# Mutating a nanobody against an archaeal response regulator

The target comes from a Nitrososphaerota response regulator with CheY-like receiver, AAA-type ATPase and DNA-binding domains; the sequence here may represent just one domain. The site spans helices, strands and loops in its C-terminal half.

Target sequence: MVVDDEPDVVFTIKKVLESDGFEVDAFYDSDLALKRFKGGLYDLLILDVRMPVMNGFELYAKLQDIDDKIKVIFMSALSDLEEYEMAGKEEDPRRRKRHFIQKPVGNKDLIERVNTLLSF

Starting nanobody (VHH): QVQLVESGGGLVQAGDSLRLSCAASGRTFDIDALGWFRQAPGKERERVASIYIEYGLEDYADSVKGRFTISRDNAKRTLYLQMNTLKPEDTAVYYCAALDSSFRIYWGQGTQVTVSS

Predicted complex (target, then binder):
């Protein structure tokens, strides 16, 4: 599942991952992603950190309540990474899953990181 | 850099139990996941079991569920694999692996496990 409020980003990630044989459900809206999420359906979440209404960390916390085995990659600009790492480190379970990708990310680099994480 | 050293491999009979150990040293503060992998002759390396350190999230290959248990001792920086009810199909080189926050995988040297009928 890929969630990012920027449609061009979501479309690009979906296409890149599908070209490598992945099945991708893509959403522009955290609330819709939460409503459509089904426990046991997904192997990996790719979540943008900065989203309106419900940010990527808040979405992950709610999805993890449904499926506690779900893996995540957060996508963020560098400045957002530093802010969120400091603010959520002790109190937010999603901070314990420390796999971030700084935007922009190259197609090959994205595929390699997804495959590396899924190999565990 | 993290360094991983496996021990506890050997030759056993089918139905026996064996416990593998993996000692981790060096820079371990940014390690997010640990795992056991194995490679049988003529086969690709496969994941056996993994643990995500912060949540204790464990995952197992279907072929070992109910027989193998991954665990760790945080104080000793040691990862374990308890292997019960061993089968000849479990014969492989077993590797300890670590995944850091930068998506890098570190591998141990491997330890041979041979299960005879």
């Amino acid at each position: 599942m890929v969630v990012d409020d920027e449609p061009d980003v979501v479309f690009t990630i979906k296409k890149v991952l599908e070209s490598d044989g992945f099945e991708v459900d893509a959403f522009y809206d955290s609330d819709l992603a939460l409503k459509r999420f089904k426990g046991g359906l997904y192997d990996l979440l790719i979540l943008d950190v900065r989203m309106p209404v419900m940010n990527g960390f808040e979405l992950y916390a709610k999805l993890q309540d449904i499926d506690d085995k779900i893996k995540v990659i957060f996508m963020s600009a560098l400045s957002d990474l530093e802010e969120y790492e400091m603010a959520g480190k002790e109190e937010d379970p999603r901070r314990r899953k420390r796999h971030f990708i700084q935007k922009p990310v190259g197609n090959k680099d994205l595929i390699e990181r997804v495959n590396t994480l899924l190999s565990f | 850099q993290v360094q991983l050293v496996e021990s506890g491999g050997g030759l056993v009979q089918a139905g026996d139990s064996l416990r593998l150990s993996c000692a981790a040293s060096g820079r371990t503060f940014d390690i997010d996941a640990l795992g056991w992998f194995r490679q049988a002759p003529g086969k690709e390396r496969e994941r056996v079991a993994s643990i995500y350190i912060e949540y204790g999230l464990e995952d197992y290959a279907d072929s070992v569920k109910g027989r193998f248990t991954i665990s760790r001792d945080n104080a000793k920086r040691t990862l374990y694999l308890q292997m019960n009810t061993l089968k000849p199909e479990d014969t492989a080189v077993y590797y300890c692996a670590a995944l850091d926050s930068s998506f890098r995988i570190y591998w141990g040297q491997g330890t041979q496990v041979t299960v005879s009928s």

Residues are numbered sequentially along each chain, without an antibody numbering scheme. None of these binders has been made or assayed, so all structures and outcomes are computed.

Initially, the target's terminal Phe120 sits among binder Ala33, Phe37, Arg47, Ser50, Ala97, Leu99 and Ile105. The binder's CDR1 reaches target Arg98 and His99, CDR2 meets Lys69 and Lys71, and CDR3 lies against Ile73, His99, Ile101, Arg113, Thr116 and Leu117.

Every mutation is in the binder. Each candidate is built on, and compared with, the parent sequence, meaning the best design so far.

## p.Asp32Gln + p.Phe103Gln

The predicted effect is strongly negative. In the parent sequence, Asp32 in CDR1 forms a salt bridge with target Arg98 and a hydrogen bond with His99. Phe103 in CDR3 rests against target Ile73, His99, Ile101, Arg113 and Leu117. The glutamines remove both a charge and an aromatic ring, and no reliable complex emerges.

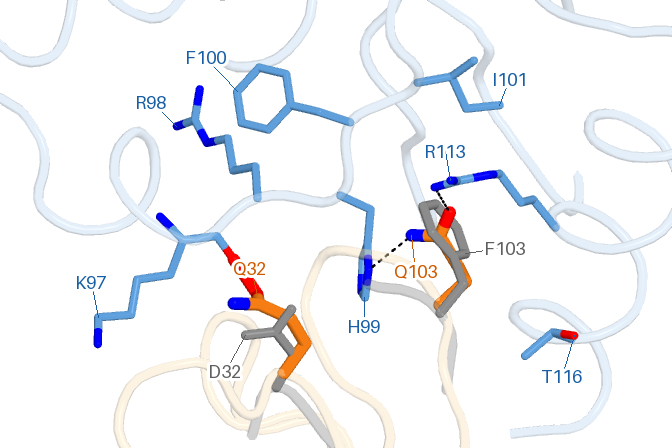
p.Asp32Gln + p.Phe103Gln near target Arg98, His99 and Arg113, with old side chains gray, new ones orange and target residues blue. Dashes in these pictures mark polar contacts in a single prediction; a bond that most other predictions lack is treated as absent in the text.

## p.Ala98Met + p.Phe103Tyr

This candidate is a much poorer predicted binder. Ala98 in CDR3 only grazes target Phe120, so methionine adds bulk where there is little contact, while tyrosine brings a hydroxyl to a largely nonpolar patch. With the binding mode uncertain, neither can be singled out.

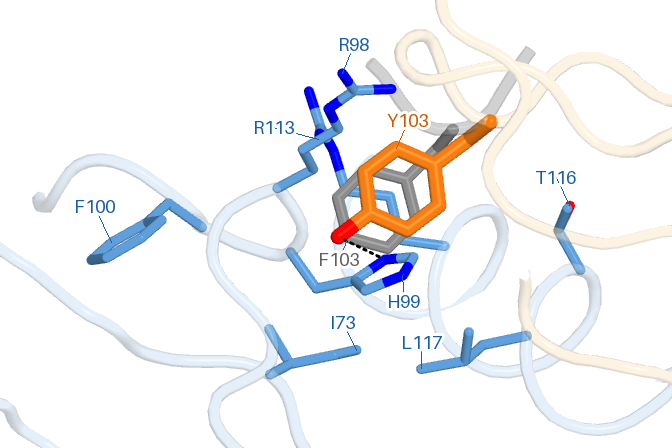
p.Phe103Tyr beside target Ile73, His99, Arg113 and Leu117.

## p.Leu34Phe + p.Leu99Gly

The pair underperforms badly in silico. Leu34 in CDR1 scarcely meets target Phe120, whereas Leu99 in CDR3 packs against both Leu117 and Phe120. Glycine removes that hydrophobic side chain and may loosen the loop, which could explain why the nanobody cannot be placed reliably.

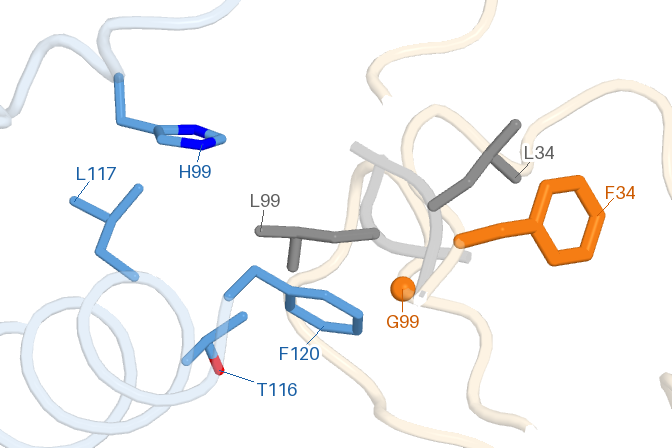
p.Leu34Phe + p.Leu99Gly near target Leu117 and Phe120.

## p.Ile31Tyr + p.Phe103Thr

These mutations are predicted to be very harmful. Ile31 in CDR1 only brushes target Arg98. The likelier culprit is threonine, too short to cover the surface beneath binder Phe103, although no dependable model is available to check this.

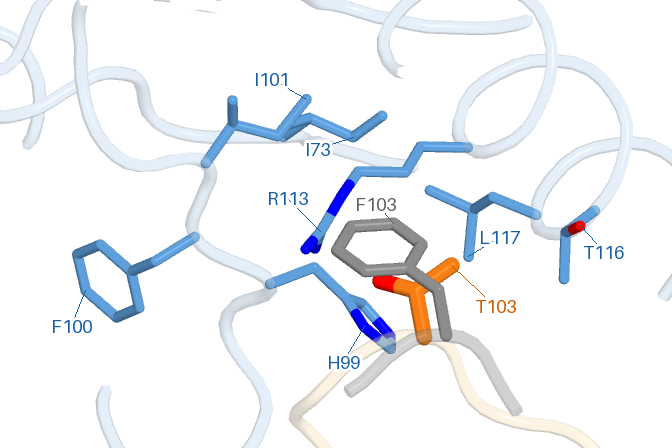
p.Phe103Thr with target Ile73, His99, Ile101 and Leu117.

## p.Glu58Gln + p.Phe103Leu

Here the predicted effect is negative. Position 58 in CDR2 makes no lasting target contact in either form. Leu103 keeps most of the ring's neighbours but loses target Ile101. Binder Tyr52 also leaves target Lys71, binder Leu99 leaves Leu117, and the backbone of binder Asp100 loses its hydrogen bond to His99. Leucine seems only a partial substitute for the ring.

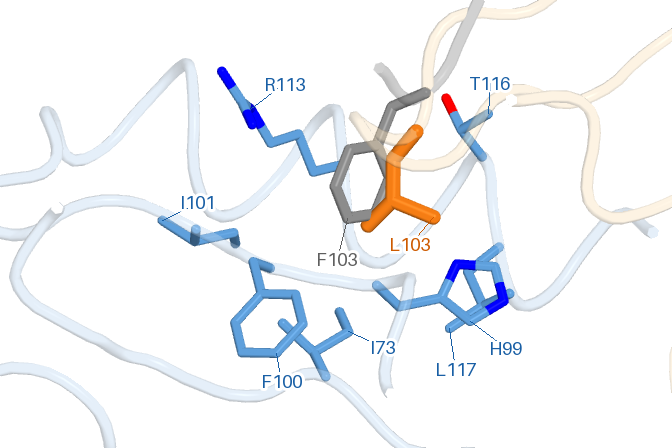
p.Phe103Leu among target Ile73, His99, Ile101 and Arg113.

## p.Glu54Asp + p.Ile105Phe

A far poorer predicted binder results, with no trustworthy docked arrangement. Glu54 in CDR2 has only marginal contact with target Arg96, and aspartate keeps its charge. Ile105 in CDR3 fits against target Thr116 and Phe120, where a larger, rigid ring may cause crowding.

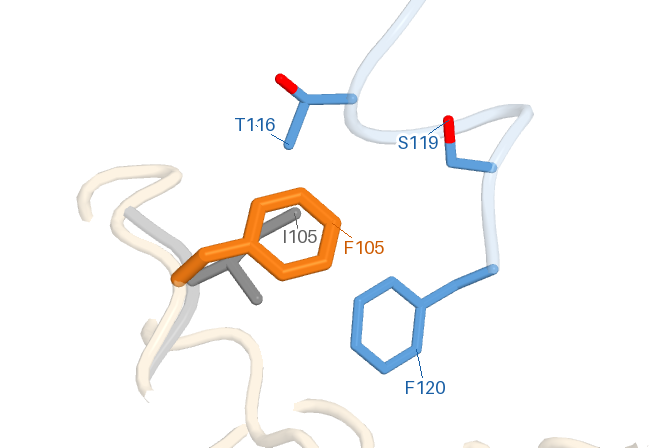
p.Ile105Phe next to target Thr116, Ser119 and Phe120.

## p.Ala98Val + p.Phe103Tyr

This combination underperforms by a wide margin in silico, and its placement is unresolved. Valine is smaller than the earlier methionine beside target Phe120, yet the outcome repeats. Suspicion falls on the shared tyrosine, though both candidates also enlarge binder Ala98.

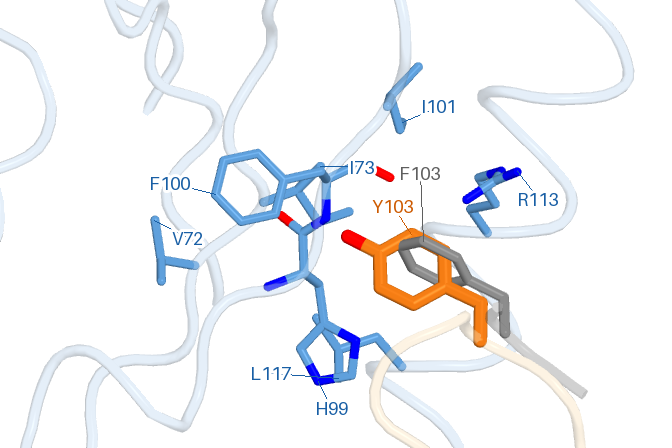
p.Phe103Tyr near target Ile73, His99, Ile101 and Leu117.

## p.Asp32Asn + p.Leu57Ala

The predicted effect is positive. Asn32 gives up the salt bridge to target Arg98, keeps the hydrogen bond to His99 and adds one to the Lys97 backbone. Unlike aspartate, an amide can donate hydrogen bonds, which may suit this stretch. In CDR2, the smaller Ala57 still touches target Lys69.

Binder Ser101 gains a hydrogen bond to the target's Arg96 backbone and contact with Lys97, while binder Tyr52 leaves Lys71. Both mutations enter the parent sequence.

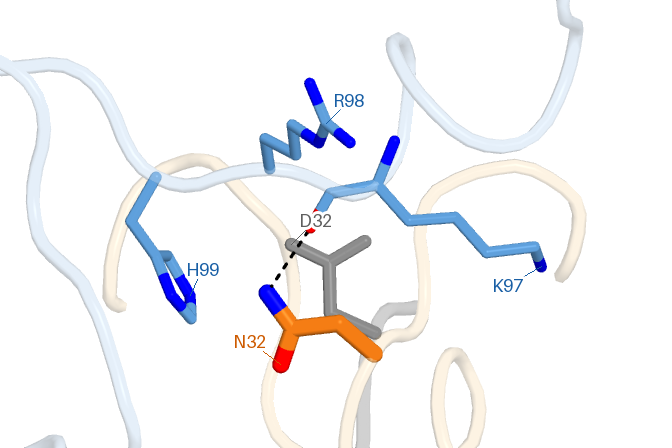
p.Asp32Asn alongside target Lys97, Arg98 and His99.

## p.Ser50Asp + p.Tyr55Glu

These two CDR2 mutations are predicted to be highly harmful. Ser50 hydrogen-bonds to the backbone of target Phe120; aspartate loses that bond and puts a charge beside the ring. Glu55 largely abandons the tyrosine's packing on target Tyr60 and Gln64. A new salt bridge from binder Asp59 to target Lys69 apparently cannot offset these and other losses.

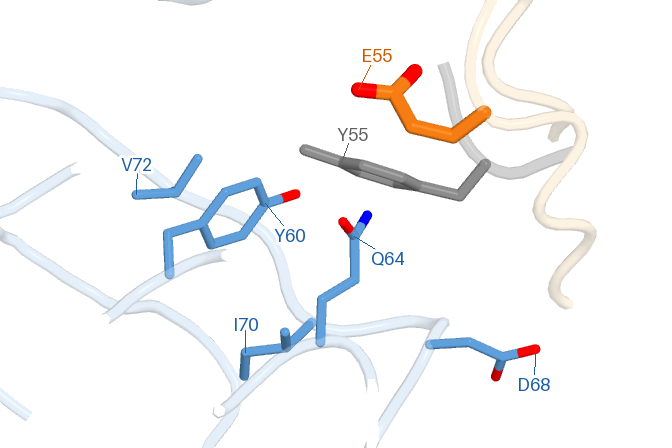
p.Tyr55Glu near target Tyr60, Gln64 and Asp68.

## p.Phe29Asp + p.Ile53Tyr

The candidate outperforms the parent sequence in silico and replaces it. In CDR1, Asp29 turns simple packing against target Arg96 into a salt bridge, a natural match for this basic segment. Tyr53 in CDR2, like the isoleucine, hardly reaches target Lys97. Binder Tyr52 regains target Lys71, and binder Glu54 meets Tyr60. The charge pair is a plausible cause, but is not tested alone.

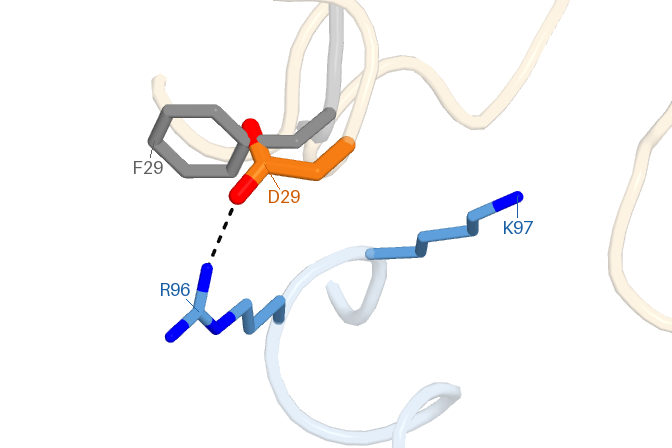
p.Phe29Asp beside target Arg96 and Lys97.

## p.Leu99Ala + p.Ser101Gly

Trimming these CDR3 residues has a large negative predicted effect. Ala99 retains target Phe120 but no longer reaches His99 or Leu117. Gly101 loses serine's hydrogen bond to the target's Arg96 backbone and its packing on Lys97. CDR2 also loses contacts with target Tyr60 and Gln64, suggesting that the disturbance spreads.

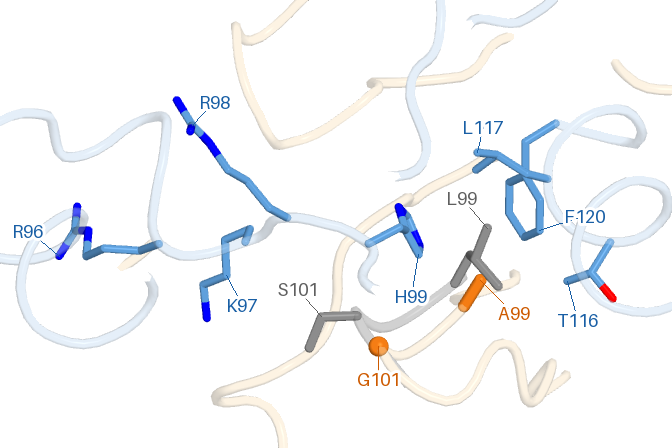
p.Leu99Ala + p.Ser101Gly with target Arg96, Lys97, His99, Leu117 and Phe120.

## p.Tyr53Pro + p.Phe103Pro

The double proline is a much poorer predicted binder. Pro53 has no stable target contact. Pro103 keeps target His99 and Arg113 and picks up Thr116 and Leu117, but loses Ile73. Despite new hydrogen bonds elsewhere, binder Asp29 loses its salt bridge and binder Ser50 its bond to target Phe120. Proline's constrained backbone may reshape both loops.

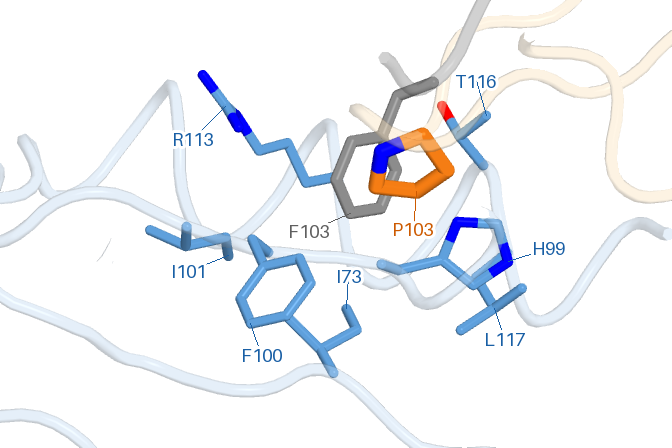
p.Phe103Pro among target Ile73, His99, Arg113 and Thr116.

## p.Ala33Arg + p.Ser50Pro

In silico, this pair underperforms severely. Arg33 in CDR1 touches more of the target than alanine does, but places a positive charge near target Lys71, where repulsion is likely. Pro50 has no hydroxyl to bond with the target's Phe120 backbone. CDR1 gains backbone hydrogen bonds to target Arg96 but loses its salt bridge there.

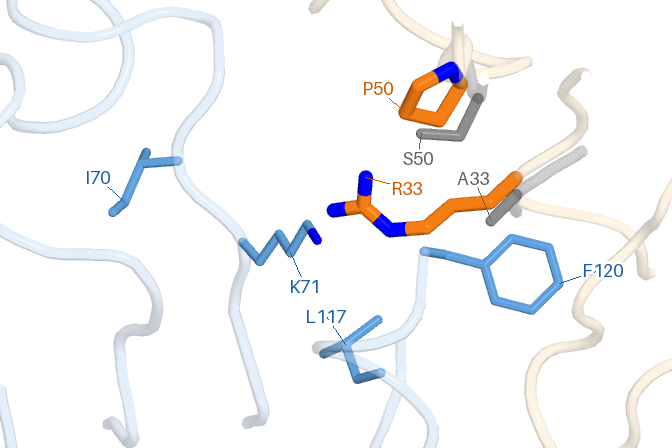
p.Ala33Arg + p.Ser50Pro near target Lys71, Leu117 and Phe120.

## p.Asn32Asp + p.Asp100Glu

The predicted effect is sharply negative. Restored Asp32 bonds to target His99 but loses Lys97, and its original salt bridge does not return. Glu100 in CDR3 preserves the backbone hydrogen bond to target His99, while binder Ser101 loses its bond to Arg96. Aspartate may suit position 32 poorly, although the longer Glu100 could also contribute.

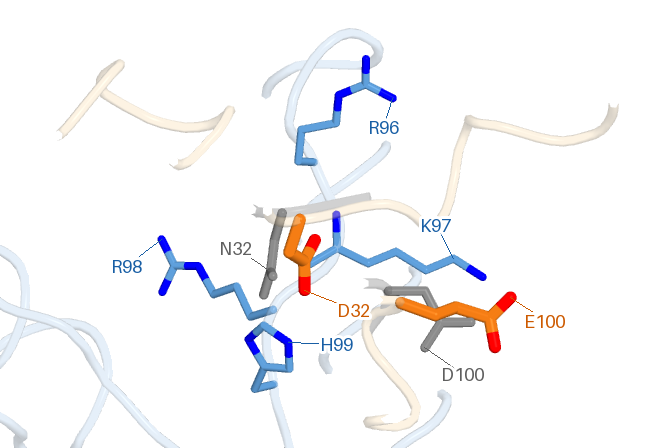
p.Asn32Asp + p.Asp100Glu along target Arg96, Lys97, Arg98 and His99.

## p.Asn32Gly + p.Tyr55Asn

This pair is predicted to be helpful and joins the parent sequence. Gly32 only skims target Lys97 and His99, so the asparagine's hydrogen bonds appear dispensable. Asn55 trades tyrosine's contact with target Gln64 for hydrogen bonds to the Asp68 and Ile70 backbones, and nestles against Asp68 and Lys69. A short, neutral amide may suit this loop better than the earlier glutamate. Binder Tyr53 now packs against target Arg94, and binder Glu54 forms a salt bridge with it.

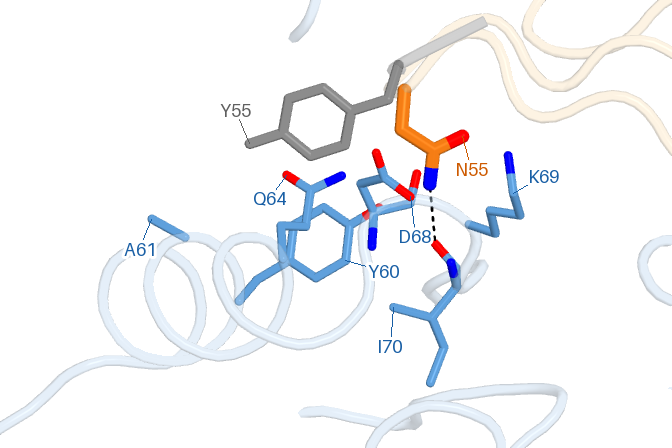
p.Tyr55Asn with target Gln64, Asp68, Lys69 and Ile70.

## p.Ser101Asp + p.Phe103His

The outcome is a far poorer predicted binder. Asp101 exchanges the hydrogen bond to target Arg96 for a backbone bond with Phe100. His103 hydrogen-bonds to target His99 and Arg113 but loses Ile101. Binder Thr28 and Asp100 lose backbone bonds, and the Glu54 salt bridge to target Arg94 breaks. The new polar contacts seem a poor trade.

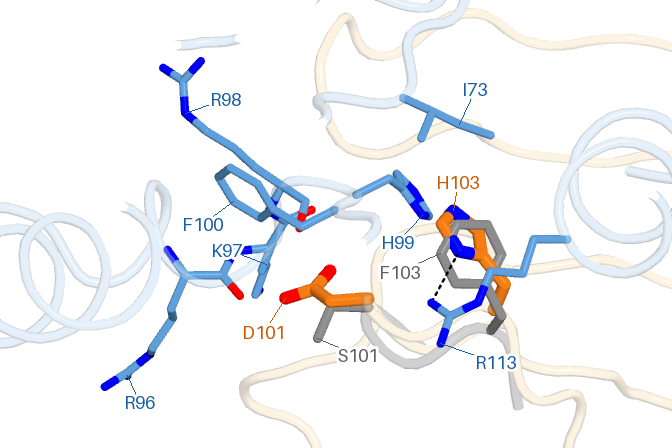
p.Ser101Asp + p.Phe103His near target Arg96, His99, Phe100 and Arg113.

## The best design

The best candidate carries p.Phe29Asp + p.Asn32Gly + p.Ile53Tyr + p.Tyr55Asn + p.Leu57Ala, with Gly32 reached from the original aspartate by way of asparagine. It is a far better predicted binder than the start, with a confidently modelled interface.

Final sequence: QVQLVESGGGLVQAGDSLRLSCAASGRTDDIGALGWFRQAPGKERERVASIYYENGAEDYADSVKGRFTISRDNAKRTLYLQMNTLKPEDTAVYYCAALDSSFRIYWGQGTQVTVSS

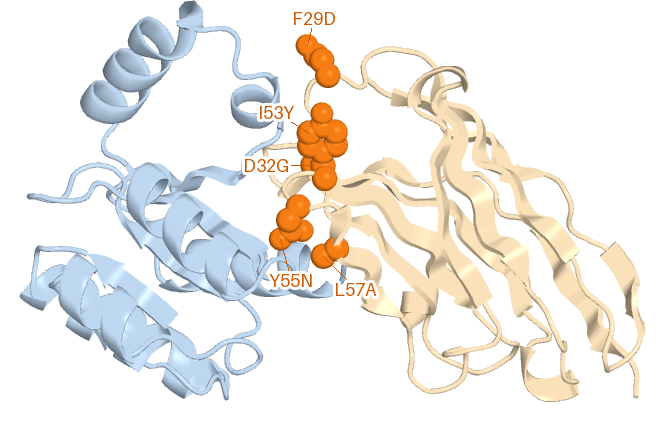
The whole final complex, with the target pale blue, the binder pale orange and side chains that differ from the start as orange spheres.

## What this target wants from a binder

Because mutations come in pairs, preferences at single positions are inferences. The predictions favor a snug, mostly hydrophobic cradle for target Phe120, built from binder Ala33, Phe37, Ala97, Leu99 and Ile105, with Arg47 and Ser50 bonding to its backbone. They also favor phenylalanine at binder position 103, against target Ile73, His99, Ile101 and Arg113; every candidate replacing it fares worse.

Around this core, they favor acidic binder residues at 29 and 54, facing target Arg96 and Arg94 respectively, and a small neutral residue at 32. Binder Asn55 and Ser101 supply short polar side chains that reach the target's backbone.

The predictions disfavor shrinking binder Leu99, enlarging Ala98 or Ile105, replacing the Ser50 hydroxyl, and adding positive charge near target Lys71. Even on this basic surface, an added acid appears useful only where it finds a well-placed partner.